# Recognizing a mixed acidic and nonpolar surface on a ferredoxin

A surface that mixes carboxylates, hydrocarbon and exposed backbone poses a problem of compensation: a binder must cover nonpolar groups while making up for the water it strips from polar ones. The target here, a 2Fe-2S ferredoxin-type domain-containing protein from Alphaproteobacteria, presented such a site to an 87-residue minibinder.

Target sequence: MDTQKITFSFVSPDGDRQDVTASPGETVMQVAYQHGIEGIAAECGGSMSCGTCHVVLDAAAFERLDAPTEGEIEMLDLVSSARQPTSRLSCQVKVSEGLAGASVHIPESQF

Starting binder: SAHRRARYITQIAGMVLQIWREDRERLRRILELMVASPKLSPEIKNIVREVIANINRKEEFLAAMKRLLQTMSEREAQAAADILRAN

This is the structural model for those sequences.
């Protein structure tokens, strides 16, 4: 069985793109922390708490991945004033083939 | 700072939702401690009372919680988080 790495990109609010490679089963938050991605890692501090890990997925990636649970939607609603239709909590998004080639946008402010 | 405020806000949201799902009467008691706290402004206390009043009405509860989280200063968010952690 192939253990495939998945490549996707973080996009800063300024438009700067950073490609990353990660293993299935990791979360997007873990990958961001591991790569020092600003706007996620600083607020999460390596913690698995999901509150300051808001990201916005491109529409195609959002549709390919499993829909957020009701609990994730509730948390997004409470903590994100910049919530978009394709917003996710990065701690809830597992790296999978559906994320391959995706753009993961970091919002200007988590709150 | 904005980073510290955001961290406190996130902690509060997570703790409140978890307790709300598990034991709403415990959450009510904790929120009543917030109403009694000298560290929270009258404006914040009024919103906390609204959260309490709607604790069994999910949509209204979440709307009041959102207003609470958006209104608290950093110092107030710290105080609320401290109350949640202690109780």
């Amino acid at each position: 069985m192939d253990t495939q790495k998945i490549t996707f990109s973080f996009v800063s609010p300024d438009g700067d793109r950073q490609d990353v490679t990660a293993s299935p089963g990791e979360t997007v938050m873990q990958v961001a922390y591991q790569h020092g991605i600003e706007g996620i890692a600083a607020e999460c501090g390596g913690s698995m708490s999901c509150g300051t890990c808001h990201v916005v997925l491109d529409a195609a990636a959002f549709e390919r991945l499993d829909a957020p649970t009701e609990g994730e939607i509730e948390m997004l609603d409470l903590v994100s004033s910049a919530r978009q239709p394709t917003s996710r909590l990065s701690c809830q998004v597992k790296v999978s083939e559906g994320l391959a080639g995706a753009s993961v946008h970091i919002p200007e402010s988590q709150f | 700072s904005a980073h510290r405020r955001a961290r406190y806000i996130t902690q509060i949201a997570g703790m409140v939702l978890q307790i709300w799902r598990e034991d709403r009467e415990r959450l009510r008691r904790i929120l009543e401690l917030m109403v009694a706290s000298p560290k929270l402004s009258p404006e914040i206390k009024n919103i906390v009372r609204e959260v309490i009043a709607n604790i069994n009405r999910k949509e209204e509860f979440l709307a009041a919680m959102k207003r609470l989280l958006q209104t608290m200063s950093e110092r107030e968010a710290q105080a609320a988080a401290d109350i949640l952690r202690a109780n």

Initially, binder helix 1 ran from target Glu43, Phe111 and the Gly51–Thr52 loop to a helix bearing Glu74, Met75 and Leu78. Binder helix 4 also met that target helix. Each design was made from the best so far, called the baseline. All structures and binding effects described here were computed, and none is an experimental observation.

## Design 1: R7E

R7E was predicted to leave binding essentially unchanged and was not kept. Binder Arg7 had only grazed target Glu43, Cys44 and Gly45, while Glu7 rested against target Ser47. Charge at this position seemed to matter little.

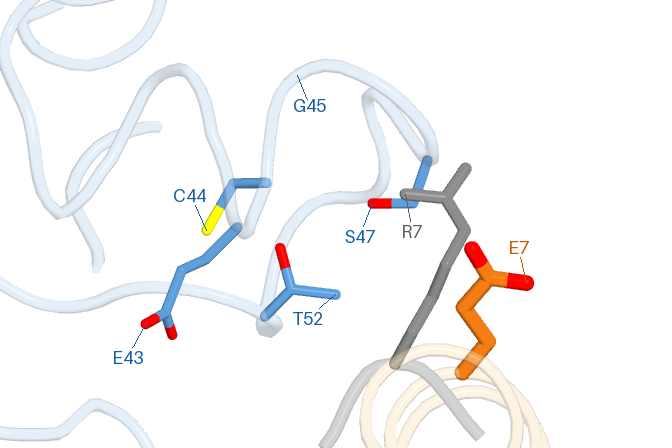
R7E is shown near target Glu43 and Ser47, with the old side chain gray, the new one orange and target residues blue. These views use one predicted model apiece and draw its polar contacts as dashes; the text follows the consensus of the predictions, so the two can differ.

## Design 2: A13L/L62H

The pair A13L/L62H was predicted to weaken binding greatly. Binder Ala13 had nestled against target Met75 and Leu78, and Leu62 of helix 4 had also met Leu78. The variant could not be placed reliably. Crowding at position 13 or polarity at 62 could have been responsible.

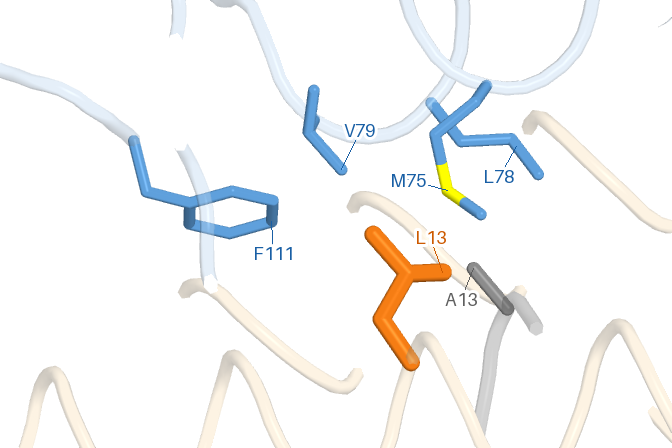
A13L is shown beside target Met75 and Leu78.

## Design 3: A6H

A6H was predicted to strengthen binding and entered the baseline. On binder helix 1, Ala6 had scarcely reached the target. His6 hydrogen-bonded to the target's Gly51 backbone and lay against Val79 and Phe111, while binder Ala2 took over from Ile9 in touching Phe111. The imidazole probably suited this mixed environment by combining a flat face with polar edges.

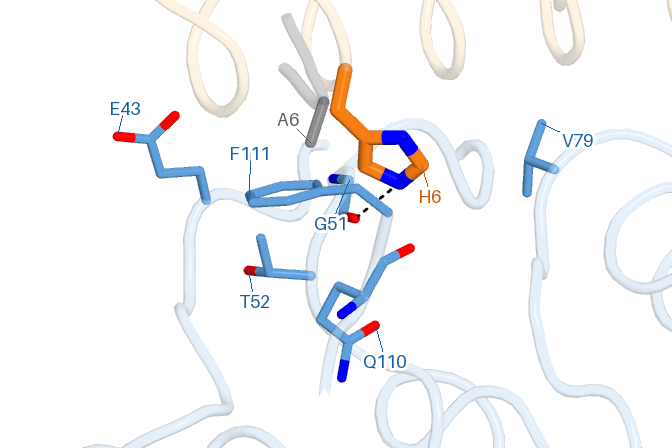
A6H is shown among target Gly51, Val79 and Phe111.

## Design 4: L17Y

L17Y was inferior by the score. Leu17, on binder helix 1, had covered target Glu74, Met75 and Leu78. Tyrosine reached Gly71 and hydrogen-bonded to Glu74 but left Leu78, and binder Arg21 lost its salt bridge to Glu74. The new bond apparently did not repay these losses.

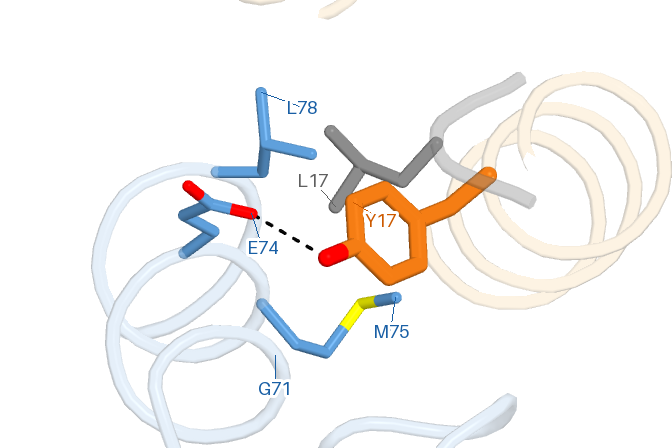
L17Y is shown against target Gly71, Glu74, Met75 and Leu78.

## Design 5: L17N/K66R

Together, L17N/K66R were predicted to destabilize the complex severely, and no dependable arrangement emerged. Lys66, on binder helix 4, had merely skirted target Asp77 and Leu78. Losing the nonpolar cover of binder Leu17 was thus the likelier cause, though neither replacement was isolated.

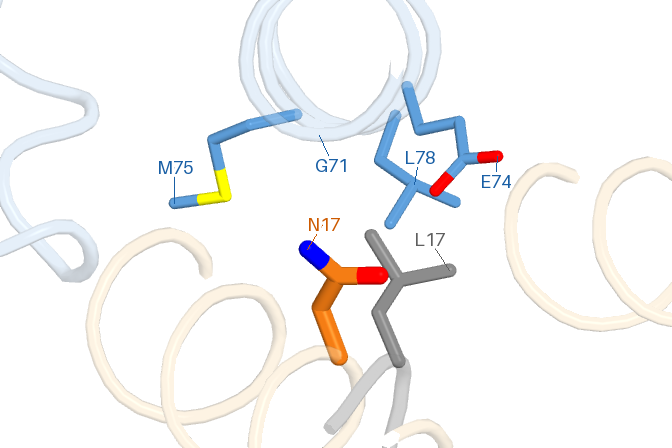
L17N is shown near target Glu74, Met75 and Leu78.

## Design 6: G14K

G14K was predicted to improve binding and was carried forward. Gly14, on binder helix 1, had hardly met target Met75, and lysine only brushed Ser49, Cys50 and Met75.

The benefit may have been indirect. Binder His3 gained a hydrogen bond to target Glu43, while binder Arg7 lost a salt bridge to it. Binder His6 moved its backbone hydrogen bond from target Gly51 to Thr52 and left Val79.

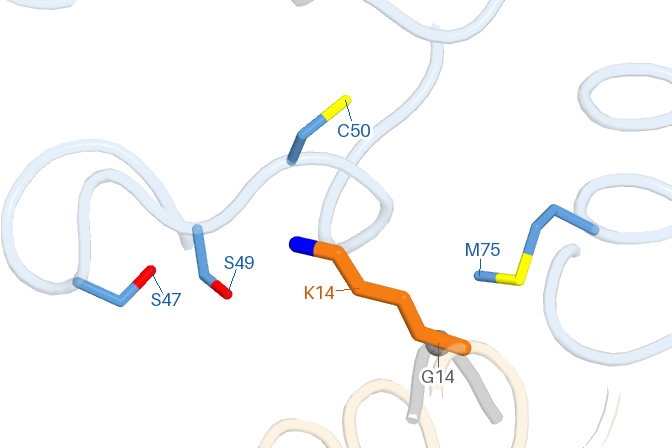
G14K is shown beside target Ser49, Cys50 and Met75.

## Design 7: H6A/R21S

H6A/R21S was far inferior by the score. Binder Ala6 still touched target Phe111 but could not bond to the Thr52 backbone, and binder Ser21 lacked arginine's salt bridge to target Glu74. Helix 1 lost polar anchors at both ends, and their costs could not be separated.

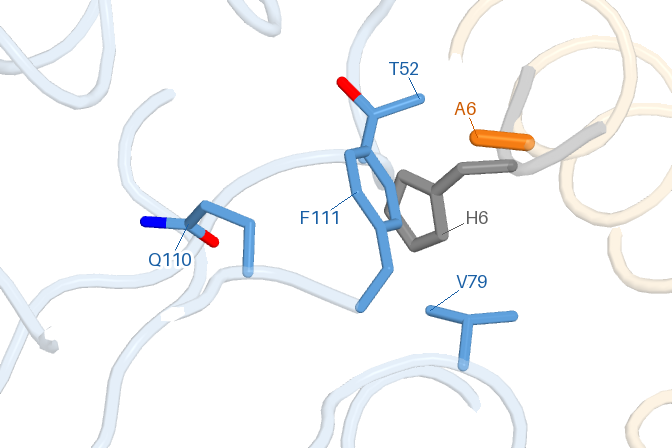
H6A is shown near target Thr52 and Phe111.

## Design 8: H6E

The replacement H6E was predicted to weaken binding. Glutamate kept contact with target Phe111 but lost the Thr52 backbone bond. It also brought negative charge close to target Glu43, suggesting repulsion.

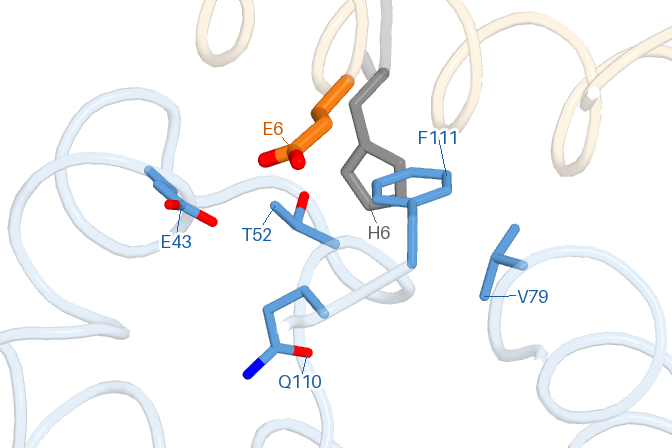
H6E is shown with target Glu43, Thr52 and Phe111.

## Design 9: A13E

A13E was predicted to impair binding severely, leaving the binder's placement uncertain. A larger, charged side chain was presumably ill suited to the spot where alanine's methyl group had met target Met75 and Leu78.

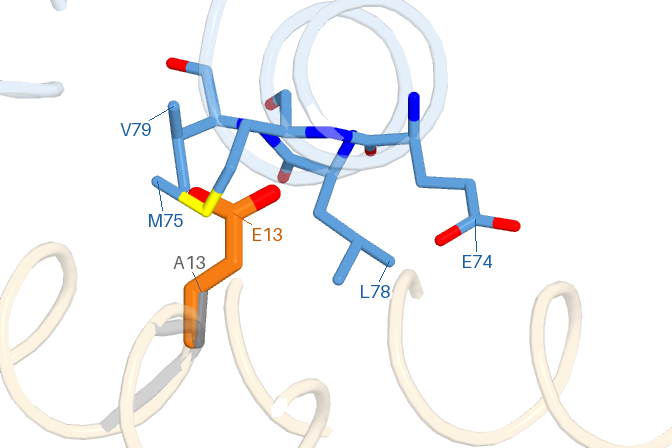
A13E is overlaid on the baseline pose near target Met75 and Leu78.

## Design 10: H6A/T10N

By the score, H6A/T10N was greatly inferior. Binder position 6 again lost its bond to the target's Thr52 backbone. One helical turn along, binder Thr10 had touched target Gly51 and Thr52, whereas Asn10 retained only Thr52. Either loss could have contributed.

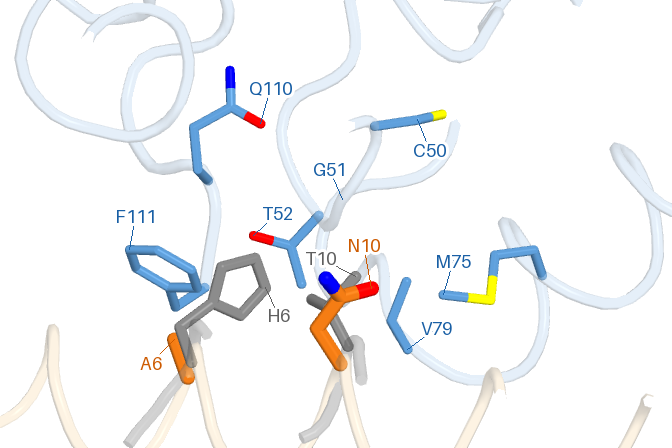
H6A/T10N is shown around target Gly51, Thr52 and Phe111.

## Design 11: I9W

I9W was predicted to destabilize the complex greatly. Binder Ile9 had lightly touched target Val79. Tryptophan reached target Phe111, but binder Ala2 and His3 lost that ring, and His6 lost its backbone hydrogen bond. The bulky indole appeared to displace the start of helix 1.

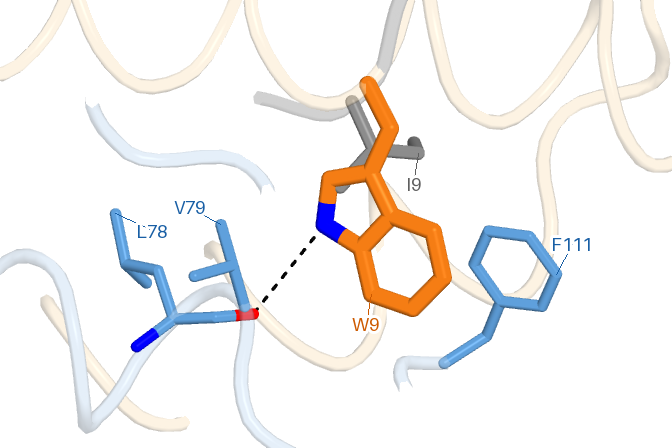
I9W is shown beside target Val79 and Phe111.

## Design 12: I9A/T10V

I9A/T10V was predicted to stabilize the complex, and both replacements joined A6H/G14K in the baseline. Binder position 9 remained peripheral, while Val10 kept target Gly51 and exchanged Thr52 for Val79. Binder His6 also regained Val79, although binder Leu69 left target Leu78. Swapping a hydroxyl for a methyl plausibly suited Val79, but the smaller Ala9 may also have helped.

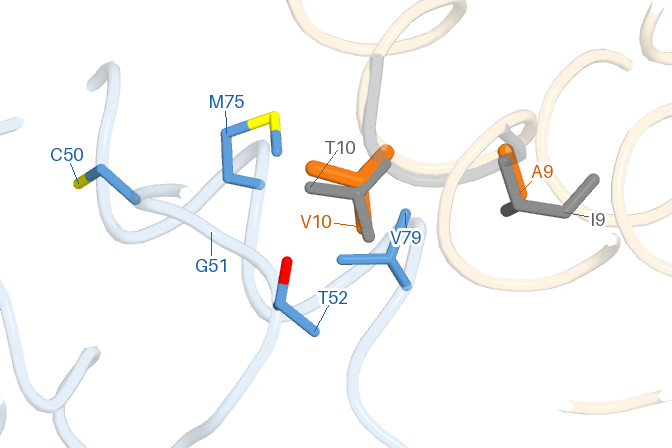
I9A/T10V is shown near target Gly51, Thr52 and Val79.

## Design 13: V10D

V10D was predicted to weaken binding sharply. Aspartate hydrogen-bonded to the backbone and side chain of target Thr52 but gave up Val79, and binder His6 lost both its Thr52 bond and its Val79 contact. Desolvating a carboxylate and competing with histidine probably outweighed the new bonds.

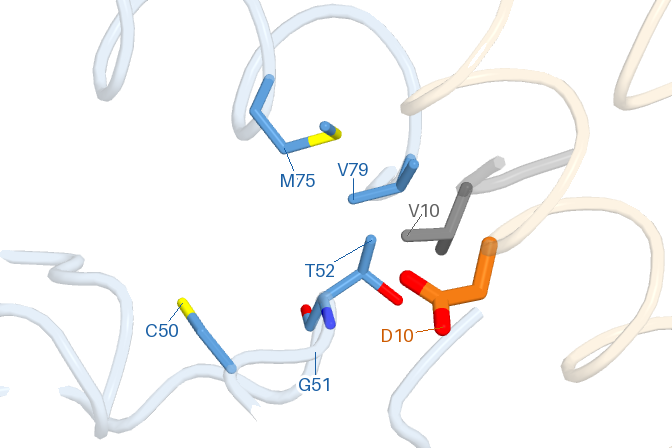
V10D is shown against target Gly51, Thr52 and Val79.

## Design 14: A13Y

The A13Y design was far inferior by the score and yielded no trustworthy binding geometry. As with leucine and glutamate, the result suggested little room beyond alanine's methyl group against target Met75 and Leu78.

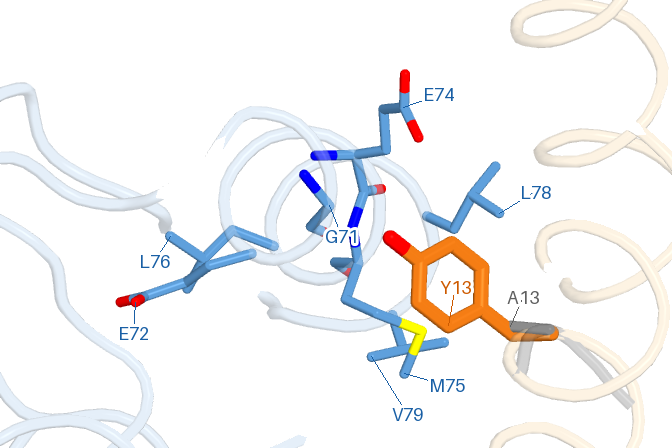
A13Y is superimposed on the baseline pose beside target Met75 and Leu78.

## Design 15: A13V/R21S

In combination, A13V/R21S were predicted to impair binding greatly. Valine preserved contact with target Met75 and Leu78, but serine forfeited the Glu74 salt bridge. Binder His6 and Lys14 also lost the backbone bonds they had by then formed with target Thr52 and Cys50, respectively. Valine may have shifted the helix, though its effect was not isolated.

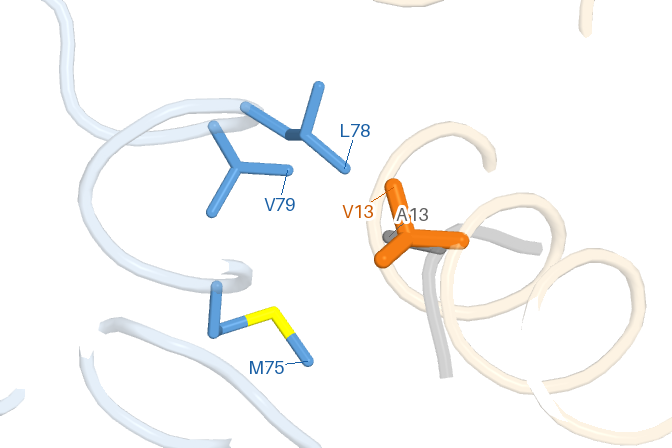
A13V is shown with target Met75, Leu78 and Val79.

## Design 16: H6R

H6R was predicted to destabilize the complex. Arginine kept the target's Thr52 backbone bond and added others to Val79 and Gln110, while binder Ala2 left target Phe111. These contacts did not readily explain the result, although ordering a flexible side chain may have been costly.

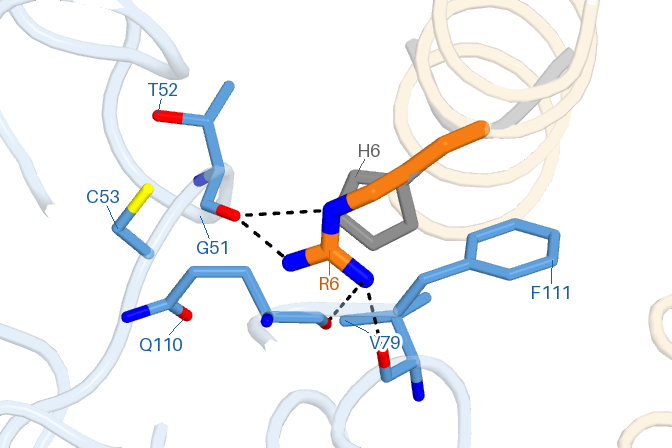
H6R is shown among target Thr52, Val79, Gln110 and Phe111.

## Design 17: V10S

V10S was predicted to impair binding. Serine traded valine's contacts with target Gly51 and Val79 for a hydrogen bond to the Gly51 backbone, and binder His3 and Lys14 lost their hydrogen bonds. Nonpolar bulk again seemed more useful here than a polar group.

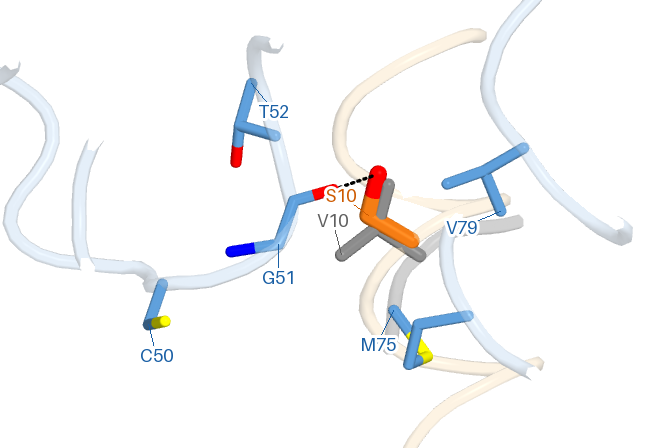
V10S is shown near target Cys50, Gly51 and Val79.

## Design 18: R7H/K66S

R7H/K66S was inferior by the score. Binder His7 lacked arginine's glancing contact with target Glu43, while binder Ser66, like lysine, stayed at the fringe of target Asp77 and Leu78. These small changes offered no clear explanation.

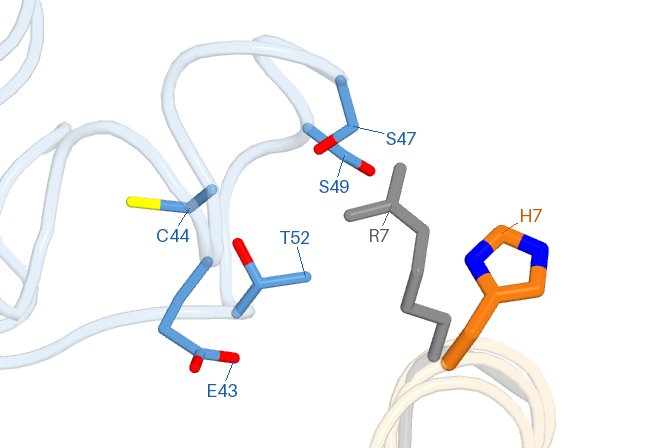
R7H is shown near target Glu43, Cys44 and Ser47.

## The resulting binder: A6H/I9A/T10V/G14K

Design 12 was the best overall. It was far superior to the start by the score, and its interface was modelled with confidence.

Final binder: SAHRRHRYAVQIAKMVLQIWREDRERLRRILELMVASPKLSPEIKNIVREVIANINRKEEFLAAMKRLLQTMSEREAQAAADILRAN

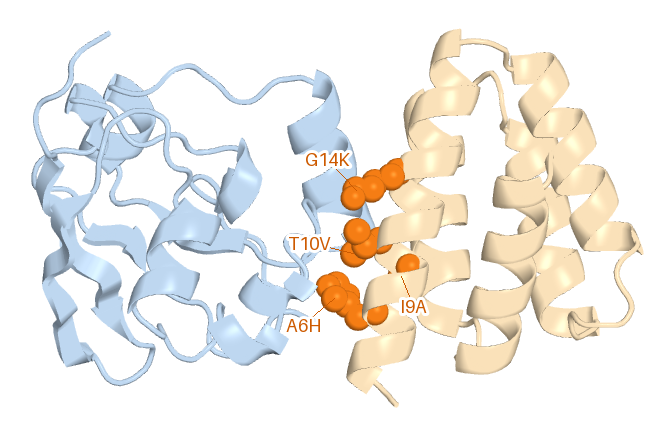
The final complex is shown with the target pale blue, the binder pale orange and side chains differing from the start as orange spheres.

## What the predictions favored

Helix 1 carried most of the modelled interface. Facing the target's loops, the predictions favored histidine at binder position 6, pairing a backbone hydrogen bond with ring contact, and compact, nonpolar valine at 10, accompanied by alanine at 9. Lysine was preferred to glycine at 14.

Against target Met75 and Leu78, they favored tiny alanine at binder position 13 and aliphatic leucine at 17, supported by Leu62. Binder Arg21 and Lys58 supplied salt bridges to target Glu74, with Lys58 also reaching Glu70, although positions 21, 58 and 62 were never tested alone.

The predictions argued against bulk at binder positions 9 and 13, carboxylates at 6, 10 and 13, and hydrogen bonds gained at the expense of nonpolar fit at 10 and 17.